A protein surface made largely of alanine gives a binder little to grip. The site considered here, on the sulfur reduction protein DsrE, consists of alanine-rich helices and a loop containing a proline, with acidic side chains among them. A binder has to cover the nonpolar surface while offering partners to any carboxylate it shields from water. All the structures and outcomes that follow are computed predictions, and none has been measured.

The target sequence is: MAKKLFILCTHGPEDGERAIIPFVMATAAQASDVEVVMGFQAEGVKLADKGNLAKVSAPNFPAFADLVAAYIEGGGKMLVCGPCVKTYGIDPAKDFHEGAVVVGAATFVEEAVNANSSLVY

The starting binder is this nanobody: QVQLVESGGGLVQAGGSLRLSCAASGITSKNFLAAWYRQDPGKQRALVARIGRNGHTNYDDSVKGRFTISRDNAKNTVHLQMNSLKPEDTAVYYCNALDLLRAEHYWGQGTQVTVSS

Computed backbone of the complex, before any changes:
């Protein structure tokens, strides 16, 4: 059976390392044939916004835009907290990466419980 | 030891075409994202086109419809077909590979593209 990893992101452009590292882990997991679902809450929802691609960086890490593109090409899911999207004024129809969707708490819980492992950043 | 070597740059008149090639050696996995970047004097390198291990492509808006990125995994080569060239396409073009397992970029030394009007 294929392994599944759930990754929860809670940091955005305000903390470049914590924003980027979960995508490094996600793309490495996909390259190792591990299915990945990423969840975004708190400031982490800013990572689902295309307009923030250039704002996320950290020294010695790959470009954030390249990691996001690789994750999406690998079939990765992006599940985004609805109330948090409203908090930061993000418009899902206009601003989201392809395939990113707003979900409720029950979906985050279901994905975390059904994964083989979860990582929180 | 990973090496990327670009070729195919040069001088061309506006409206012309060039084909950039990038030969990769020392890469033992096909789990890499390939890309072409450009660099203008005094600026950071900017993405022109990328292609993933499964062939999904992405292009900067300024080159859509004119440039085509492709890869040949059997030969470990990446190409950029540049059509309908404009003077503003003048730049140094760099081949890049992002190793997804190690999260490391590898860069070529760059090739000059000059488009005269």
């Amino acid at each position: 059976m294929a392994k599944k990893l759930f990754i929860l992101c809670t940091h955005g452009p305000e903390d470049g390392e914590r924003a980027i590292i979960p995508f490094v882990m996600a793309t490495a997991a996909q390259a190792s044939d591990v299915e990945v679902v990423m969840g975004f809450q708190a400031e982490g929802v800013k990572l689902a916004d295309k307009g923030n691609l250039a704002k996320v960086s950290a020294p010695n890490f790959p470009a954030f835009a390249d990691l996001v593109a690789a994750y999406i090409e690998g079939g990765g899911k992006m599940l985004v907290c609805g109330p948090c999207v409203k908090t930061y004024g993000i418009d899902p129809a206009k601003d989201f990466h392809e395939g990113a969707v707003v979900v409720g708490a029950a979906t985050f819980v279901e994905e975390a419980v059904n994964a083989n492992s979860s990582l929180v950043y | 030891q990973v090496q990327l070597v670009e070729s195919g740059g040069g001088l061309v008149q506006a409206g012309g075409s060039l084909r950039l090639s990038c030969a990769a050696s020392g890469i033992t996995s096909k789990n890499f994202l390939a890309a072409w970047y450009r660099q203008d004097p005094g600026k950071q390198r900017a993405l022109v086109a990328r292609i993933g291990r499964n062939g999904h492509t992405n292009y900067d808006d300024s080159v859509k419809g004119r440039f085509t990125i492709s890869r040949d995994n059997a030969k470990n080569t990446v190409h950029l077909q540049m059509n309908s060239l404009k003077p503003e396409d003048t730049a140094v073009y760099y081949c890049n590979a992002l190793d997804l397992l190690r999260a490391e970029h590898y860069w070529g030394q760059g090739t000059q593209v000059t488009v005269s009007s």

Numbering runs sequentially along each chain, without an antibody scheme. At the start, the binder's CDR1 reaches target A31, its CDR2 backbone hydrogen-bonds to target E73, and its CDR3 lies across target V24, A31, P62 and A70. Binder R50 and framework Y37 both engage target D66. Each step alters the parent sequence, meaning the best design so far.

Suppose L98A+L100I is introduced into the binder. What happens to its binding? It is predicted to weaken greatly. These CDR3 leucines rest against the target, L98 on P62 and D66 and L100 on A70, and the variant has no reliable placement. Lost nonpolar contact is a plausible cause, though neither change is tested alone.

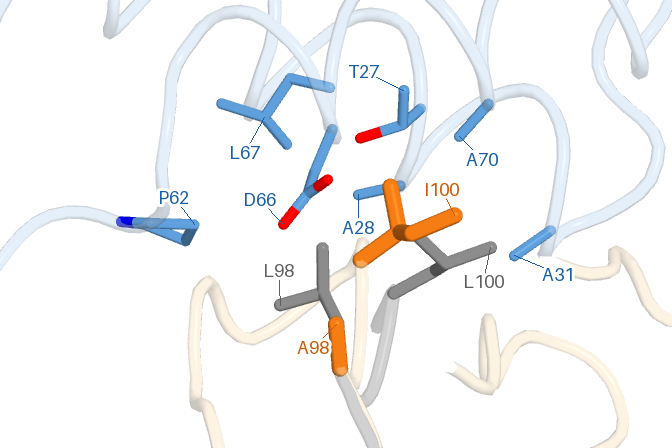
L98A+L100I is laid onto the parent's pose near target P62, D66 and A70, with old side chains gray, new ones orange and target residues blue. These views use one predicted model apiece and draw its polar contacts as dashes; only those that persist from model to model count as bonds in the text.

Would L33Y+N54I+G55D hurt how this binder sticks? Yes, it is predicted to hurt badly. Binder L33 lies against target D66, while binder N54 and G55 offer their backbones to target E73. No clear docking remains, perhaps because the new aspartate repels E73 or the tyrosine crowds D66.

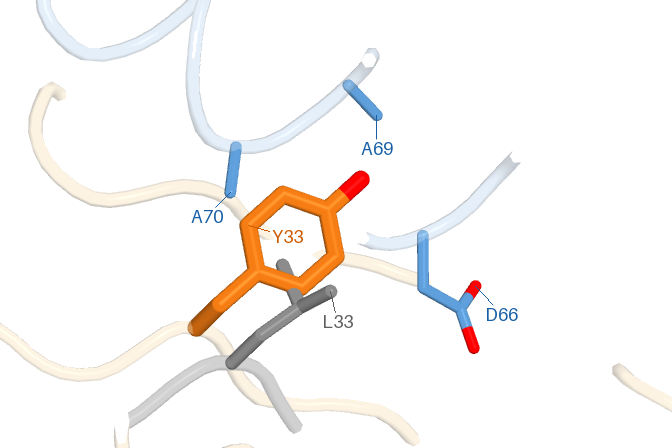
L33Y is shown with target D66, A69 and A70.

So if I introduce N31D+G52D+N54D, does binding go down? Yes, predicted binding drops steeply. Binder N31 hydrogen-bonds to the backbone of target A31, and the other positions sit by target E73. The modelled complex becomes uncertain, as we might expect when carboxylates gather around a glutamate.

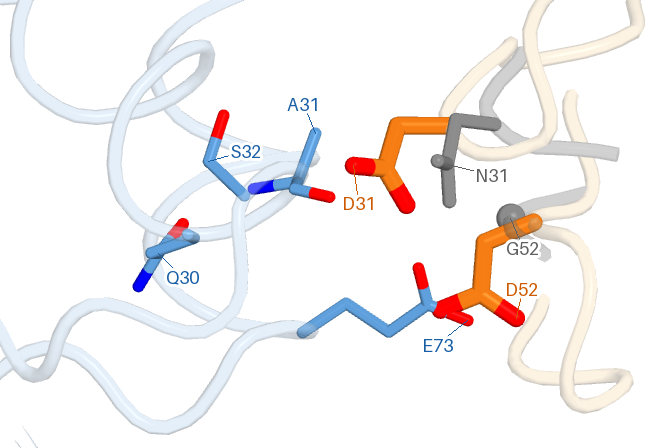
N31D+G52D is laid onto the parent's pose near target A31 and E73.

Suppose we make R50S+L100I. What happens? Binding is expected to be much weaker, and no dependable arrangement emerges. Serine cannot reproduce the salt bridge from binder R50 to target D66, and isoleucine reshapes the side chain touching target A70. Either could matter.

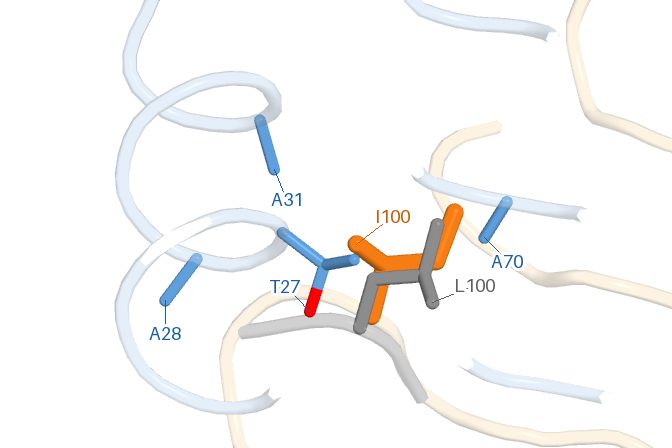
L100I is laid onto the parent's pose near target T27, A31 and A70.

Would R50F+L100A hurt? Yes, severely, in the prediction. Phenylalanine offers target D66 no charge, and alanine has little reach toward target A70. Again the binder cannot be placed with confidence, and the two effects cannot be separated.

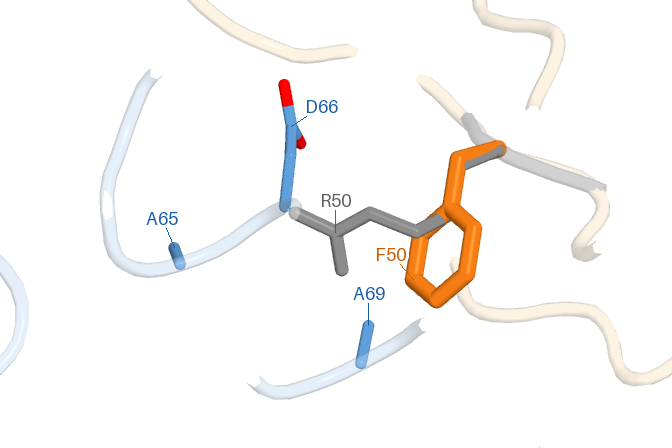
R50F is laid onto the parent's pose near target A65, D66 and A69.

If I introduce only G52A, does binding go down? Yes, it is predicted to drop. Binder G52 just grazes target E73, yet an added methyl group leaves the docking uncertain. The loop may need the space or backbone freedom that glycine provides.

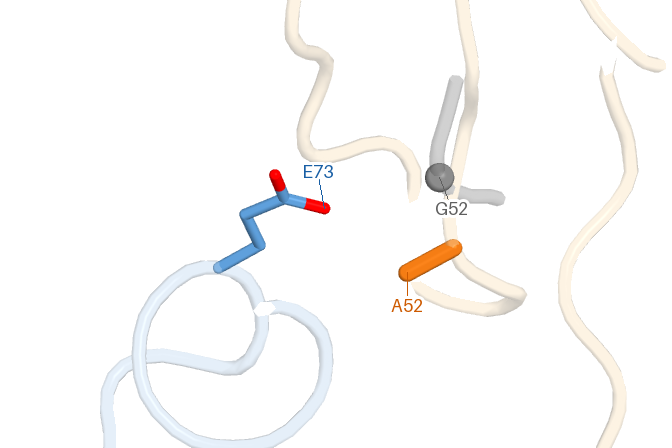
G52A is shown with target E73.

Suppose the change is G52K+R53K+L101Y. What follows? Modelled binding weakens sharply, with no trustworthy complex. In the parent sequence, the R53 backbone bonds to target E73 and binder L101 covers target A31. Lysine near a glutamate sounds attractive, but losing the glycine or enlarging L101 may outweigh that attraction.

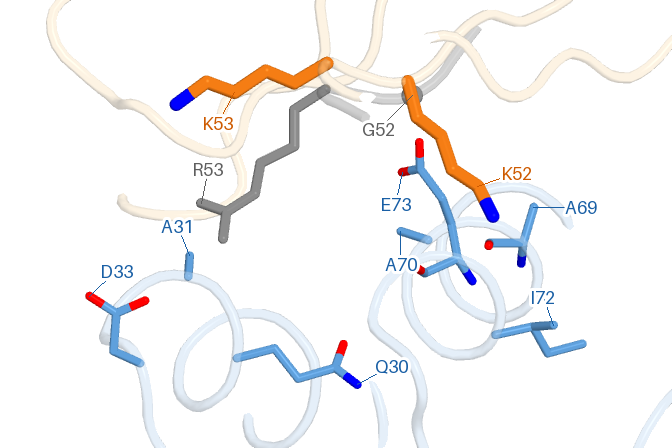
G52K+R53K is laid onto the parent's pose near target Q30, A31 and E73.

Would R53L+N54Q loosen the binder's hold? Yes, the predicted loss is large. Both residues bond to target E73 through their backbones, which new side chains could in principle preserve, yet the variant finds no convincing position. Perhaps these side chains help shape the loop, or the fit of N54 against the glutamate matters.

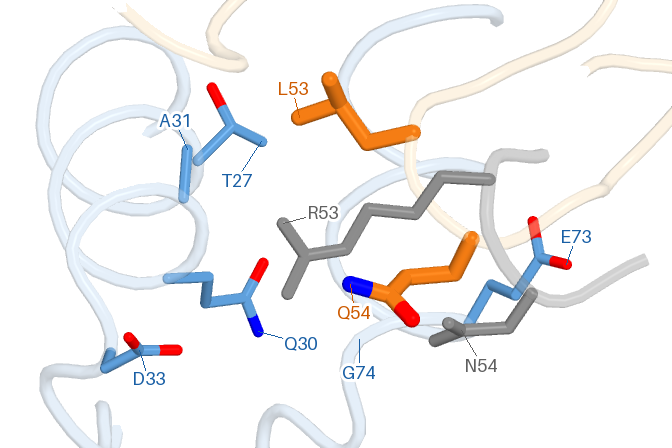
R53L+N54Q is shown with target Q30, A31, E73 and G74.

So if I introduce L33N+R50Q+R53K, does binding go down? No, it is predicted to hold about steady. The salt bridge to target D66 and position 53's backbone bond to target E73 disappear, and the new residues only brush the surface. Binder N31 and L100 also lose their holds on target A31 and A70. In possible compensation, binder H56 gains a hydrogen bond to target E73, and binder L101 reaches target A28. The salt bridge thus seems dispensable in this combination. The starting design remains the parent sequence.

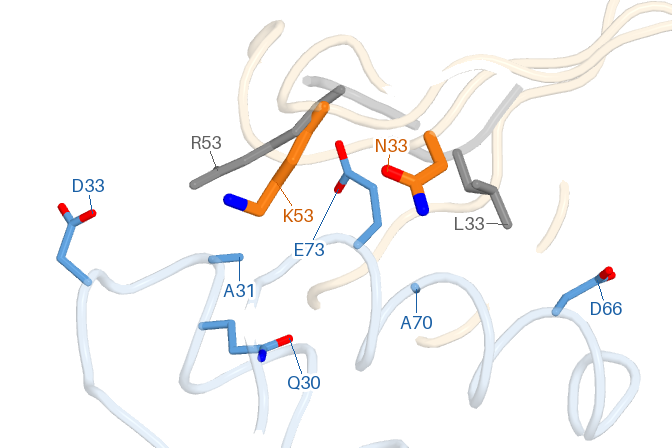
L33N+R53K is shown with target Q30, A31, D66, A70 and E73.

Suppose H105Y is introduced. What happens to binding? It is predicted to improve greatly. Binder H105 rests on target P62; tyrosine keeps that contact and adds hydrogen bonds to target D66 and the backbone of target A63. Its longer, hydroxyl-tipped side chain seems to suit a proline with polar groups close by. Elsewhere, binder L101 gains contact with target A28, while binder N31 loses its bond to target A31 and binder R50 leaves target A69. This variant becomes the parent sequence.

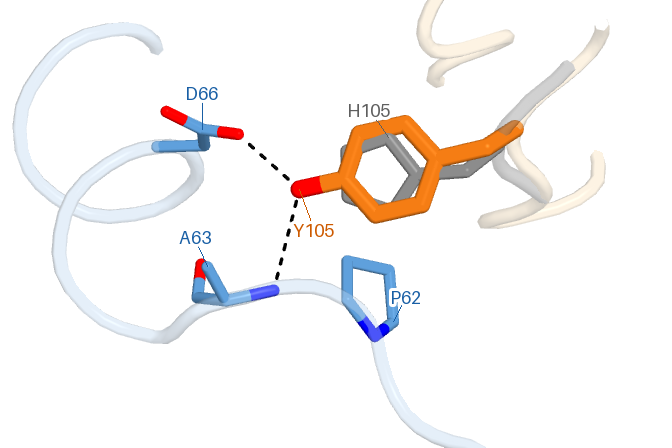
H105Y is shown with target P62, A63 and D66.

Would L98F hurt this new parent? Yes, it is predicted to hurt. Phenylalanine still touches target P62, and binder Y105 and R53 gain bonds to the target backbone at F61 and A70, respectively. However, binder R53, G55 and H56 lose their backbone bonds to target E73. The larger ring may shift the whole binder at the expense of CDR2.

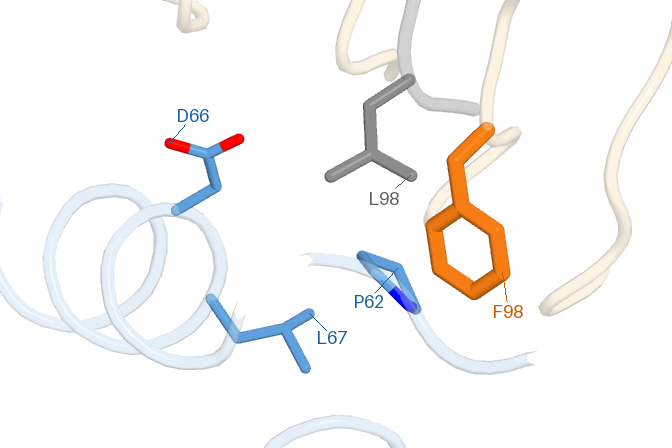
L98F is shown with target P62, D66 and L67.

If I introduce R53N+G55Y+A103V, does binding fall? Yes, computed binding falls a long way. Binder N53 keeps the backbone bond to target E73, but Y55 loses its own. Binder V103 touches target V24 and P62 as alanine does, so any crowding from its extra bulk is conjecture.

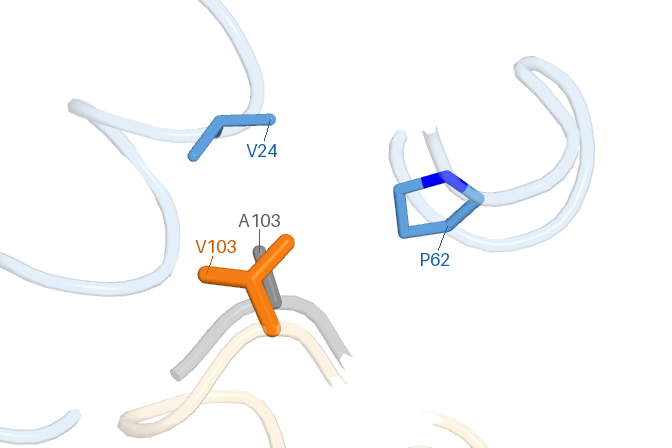
A103V is shown with target V24 and P62.

Suppose we try G52S+R53K+L100V. What then? Binding is expected to weaken greatly. Binder S52, N54 and H56 form new hydrogen bonds to target E73, but the backbone bonds from binder positions 53 through 56 vanish. Binder V100 meets target T27 in place of A70. Side-chain bonds may be a poor substitute for the backbone cradle around the glutamate.

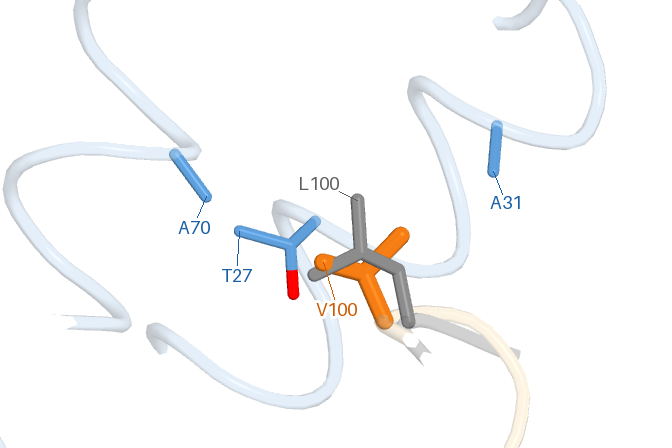
L100V is shown with target T27, A31 and A70.

Would G55Y alone hurt? No, the prediction shows no real effect, and the parent sequence stays. Tyrosine preserves the backbone bond to target E73, and binder R53 gains a bond to target Q30. The earlier loss with R53N+G55Y+A103V therefore probably comes from the other changes or from the combination.

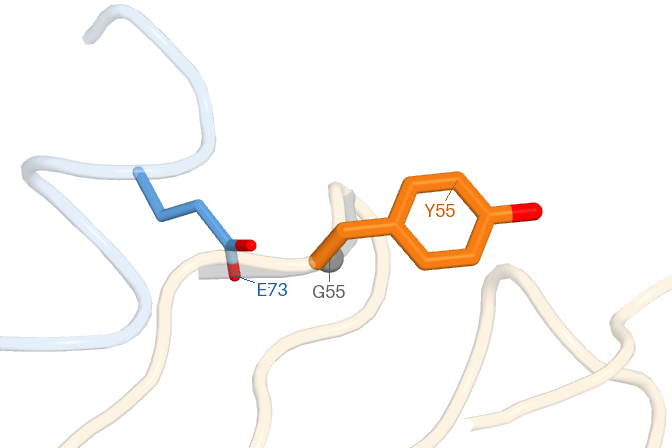
G55Y is shown with target E73.

So if I introduce R50L+L100R+Y105L, does binding go down? Yes, it is predicted to plunge, leaving no credible docking. Leucines can supply neither the salt bridge to target D66 nor the tyrosine's hydrogen bonds, and arginine brings charge to a nonpolar contact at target A70. Each may contribute.

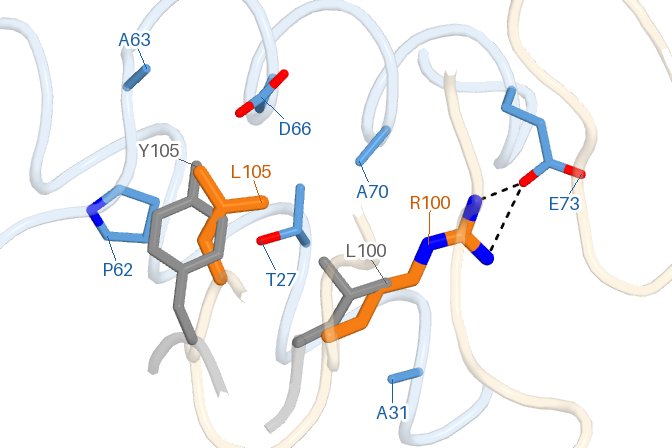
L100R+Y105L is shown with target P62, A63, D66 and A70.

Suppose N54K+H56A is introduced. What happens? Predicted binding improves, and both changes join the parent sequence. Both positions still lie against target E73 and bond to it through their backbones, although the asparagine's bond to that residue's own backbone is lost. Lysine may add favorable charge and alanine may ease crowding, but this step does not separate them.

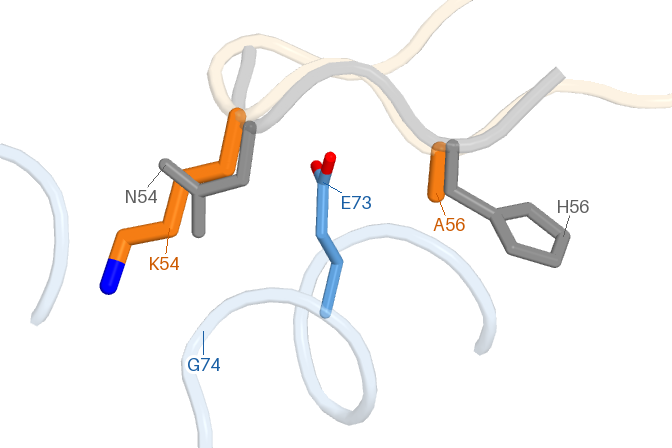
N54K+H56A is shown with target E73 and G74.

Would T28S+S29P+N31H hurt how the binder sticks? No, it is actually predicted to help, and these changes are kept. Binder positions 28 and 29 make no lasting target contact before or after, and H31 only skims target A31, as N31 does. The contacts do not explain the gain, though proline might stiffen CDR1.

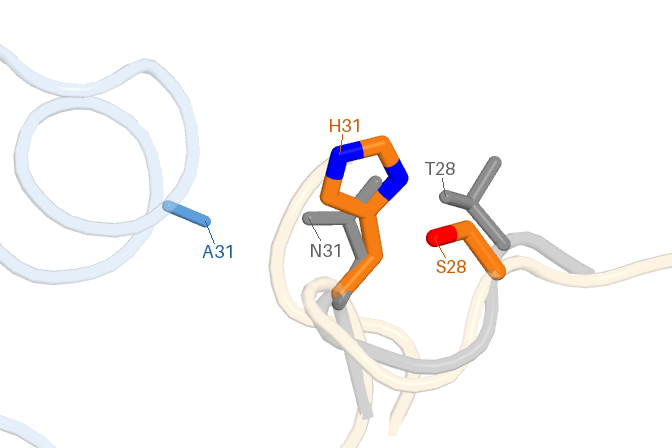
T28S+N31H is shown with target A31.

The best design overall carries T28S+S29P+N31H+N54K+H56A+H105Y. It has a confidently modelled interface and is predicted to bind far better than the start.

Its sequence is: QVQLVESGGGLVQAGGSLRLSCAASGISPKHFLAAWYRQDPGKQRALVARIGRKGATNYDDSVKGRFTISRDNAKNTVHLQMNSLKPEDTAVYYCNALDLLRAEYYWGQGTQVTVSS

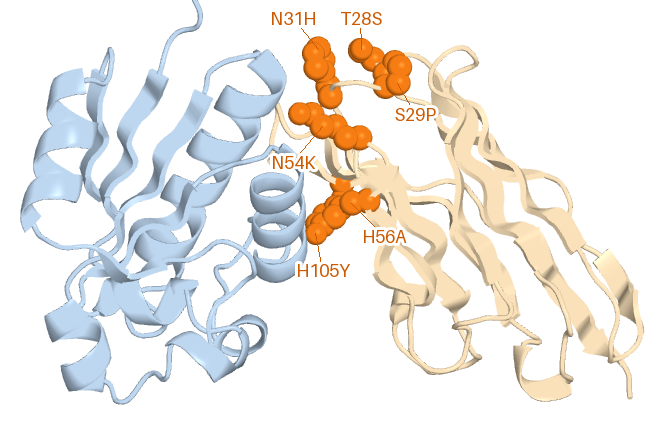
The whole final complex is shown with the target pale blue, the binder pale orange and the side chains that differ from the start as orange spheres.

What, then, does this target want from a binder? The predictions most clearly favor tyrosine at binder position 105, covering target P62 while bonding to target A63 and D66. Around it they favor the modest nonpolar side chains of binder L98, L100, L101 and A103, spread over the target's proline, valine and alanines. Phenylalanine at 98 is disfavored, while the evidence for the other three comes only from combined changes. Binder R50 is a sensible partner for target D66, although one combination tolerates glutamine there.

At target E73, the predictions favor a cradle made from the backbone of binder positions 53 through 56, with glycine at 52 and with lysine at 54 paired with alanine at 56. Position 55 can accept tyrosine. They argue against adding a side chain at 52, bringing acidic residues into this loop, or trading its backbone hydrogen bonds for new contacts elsewhere.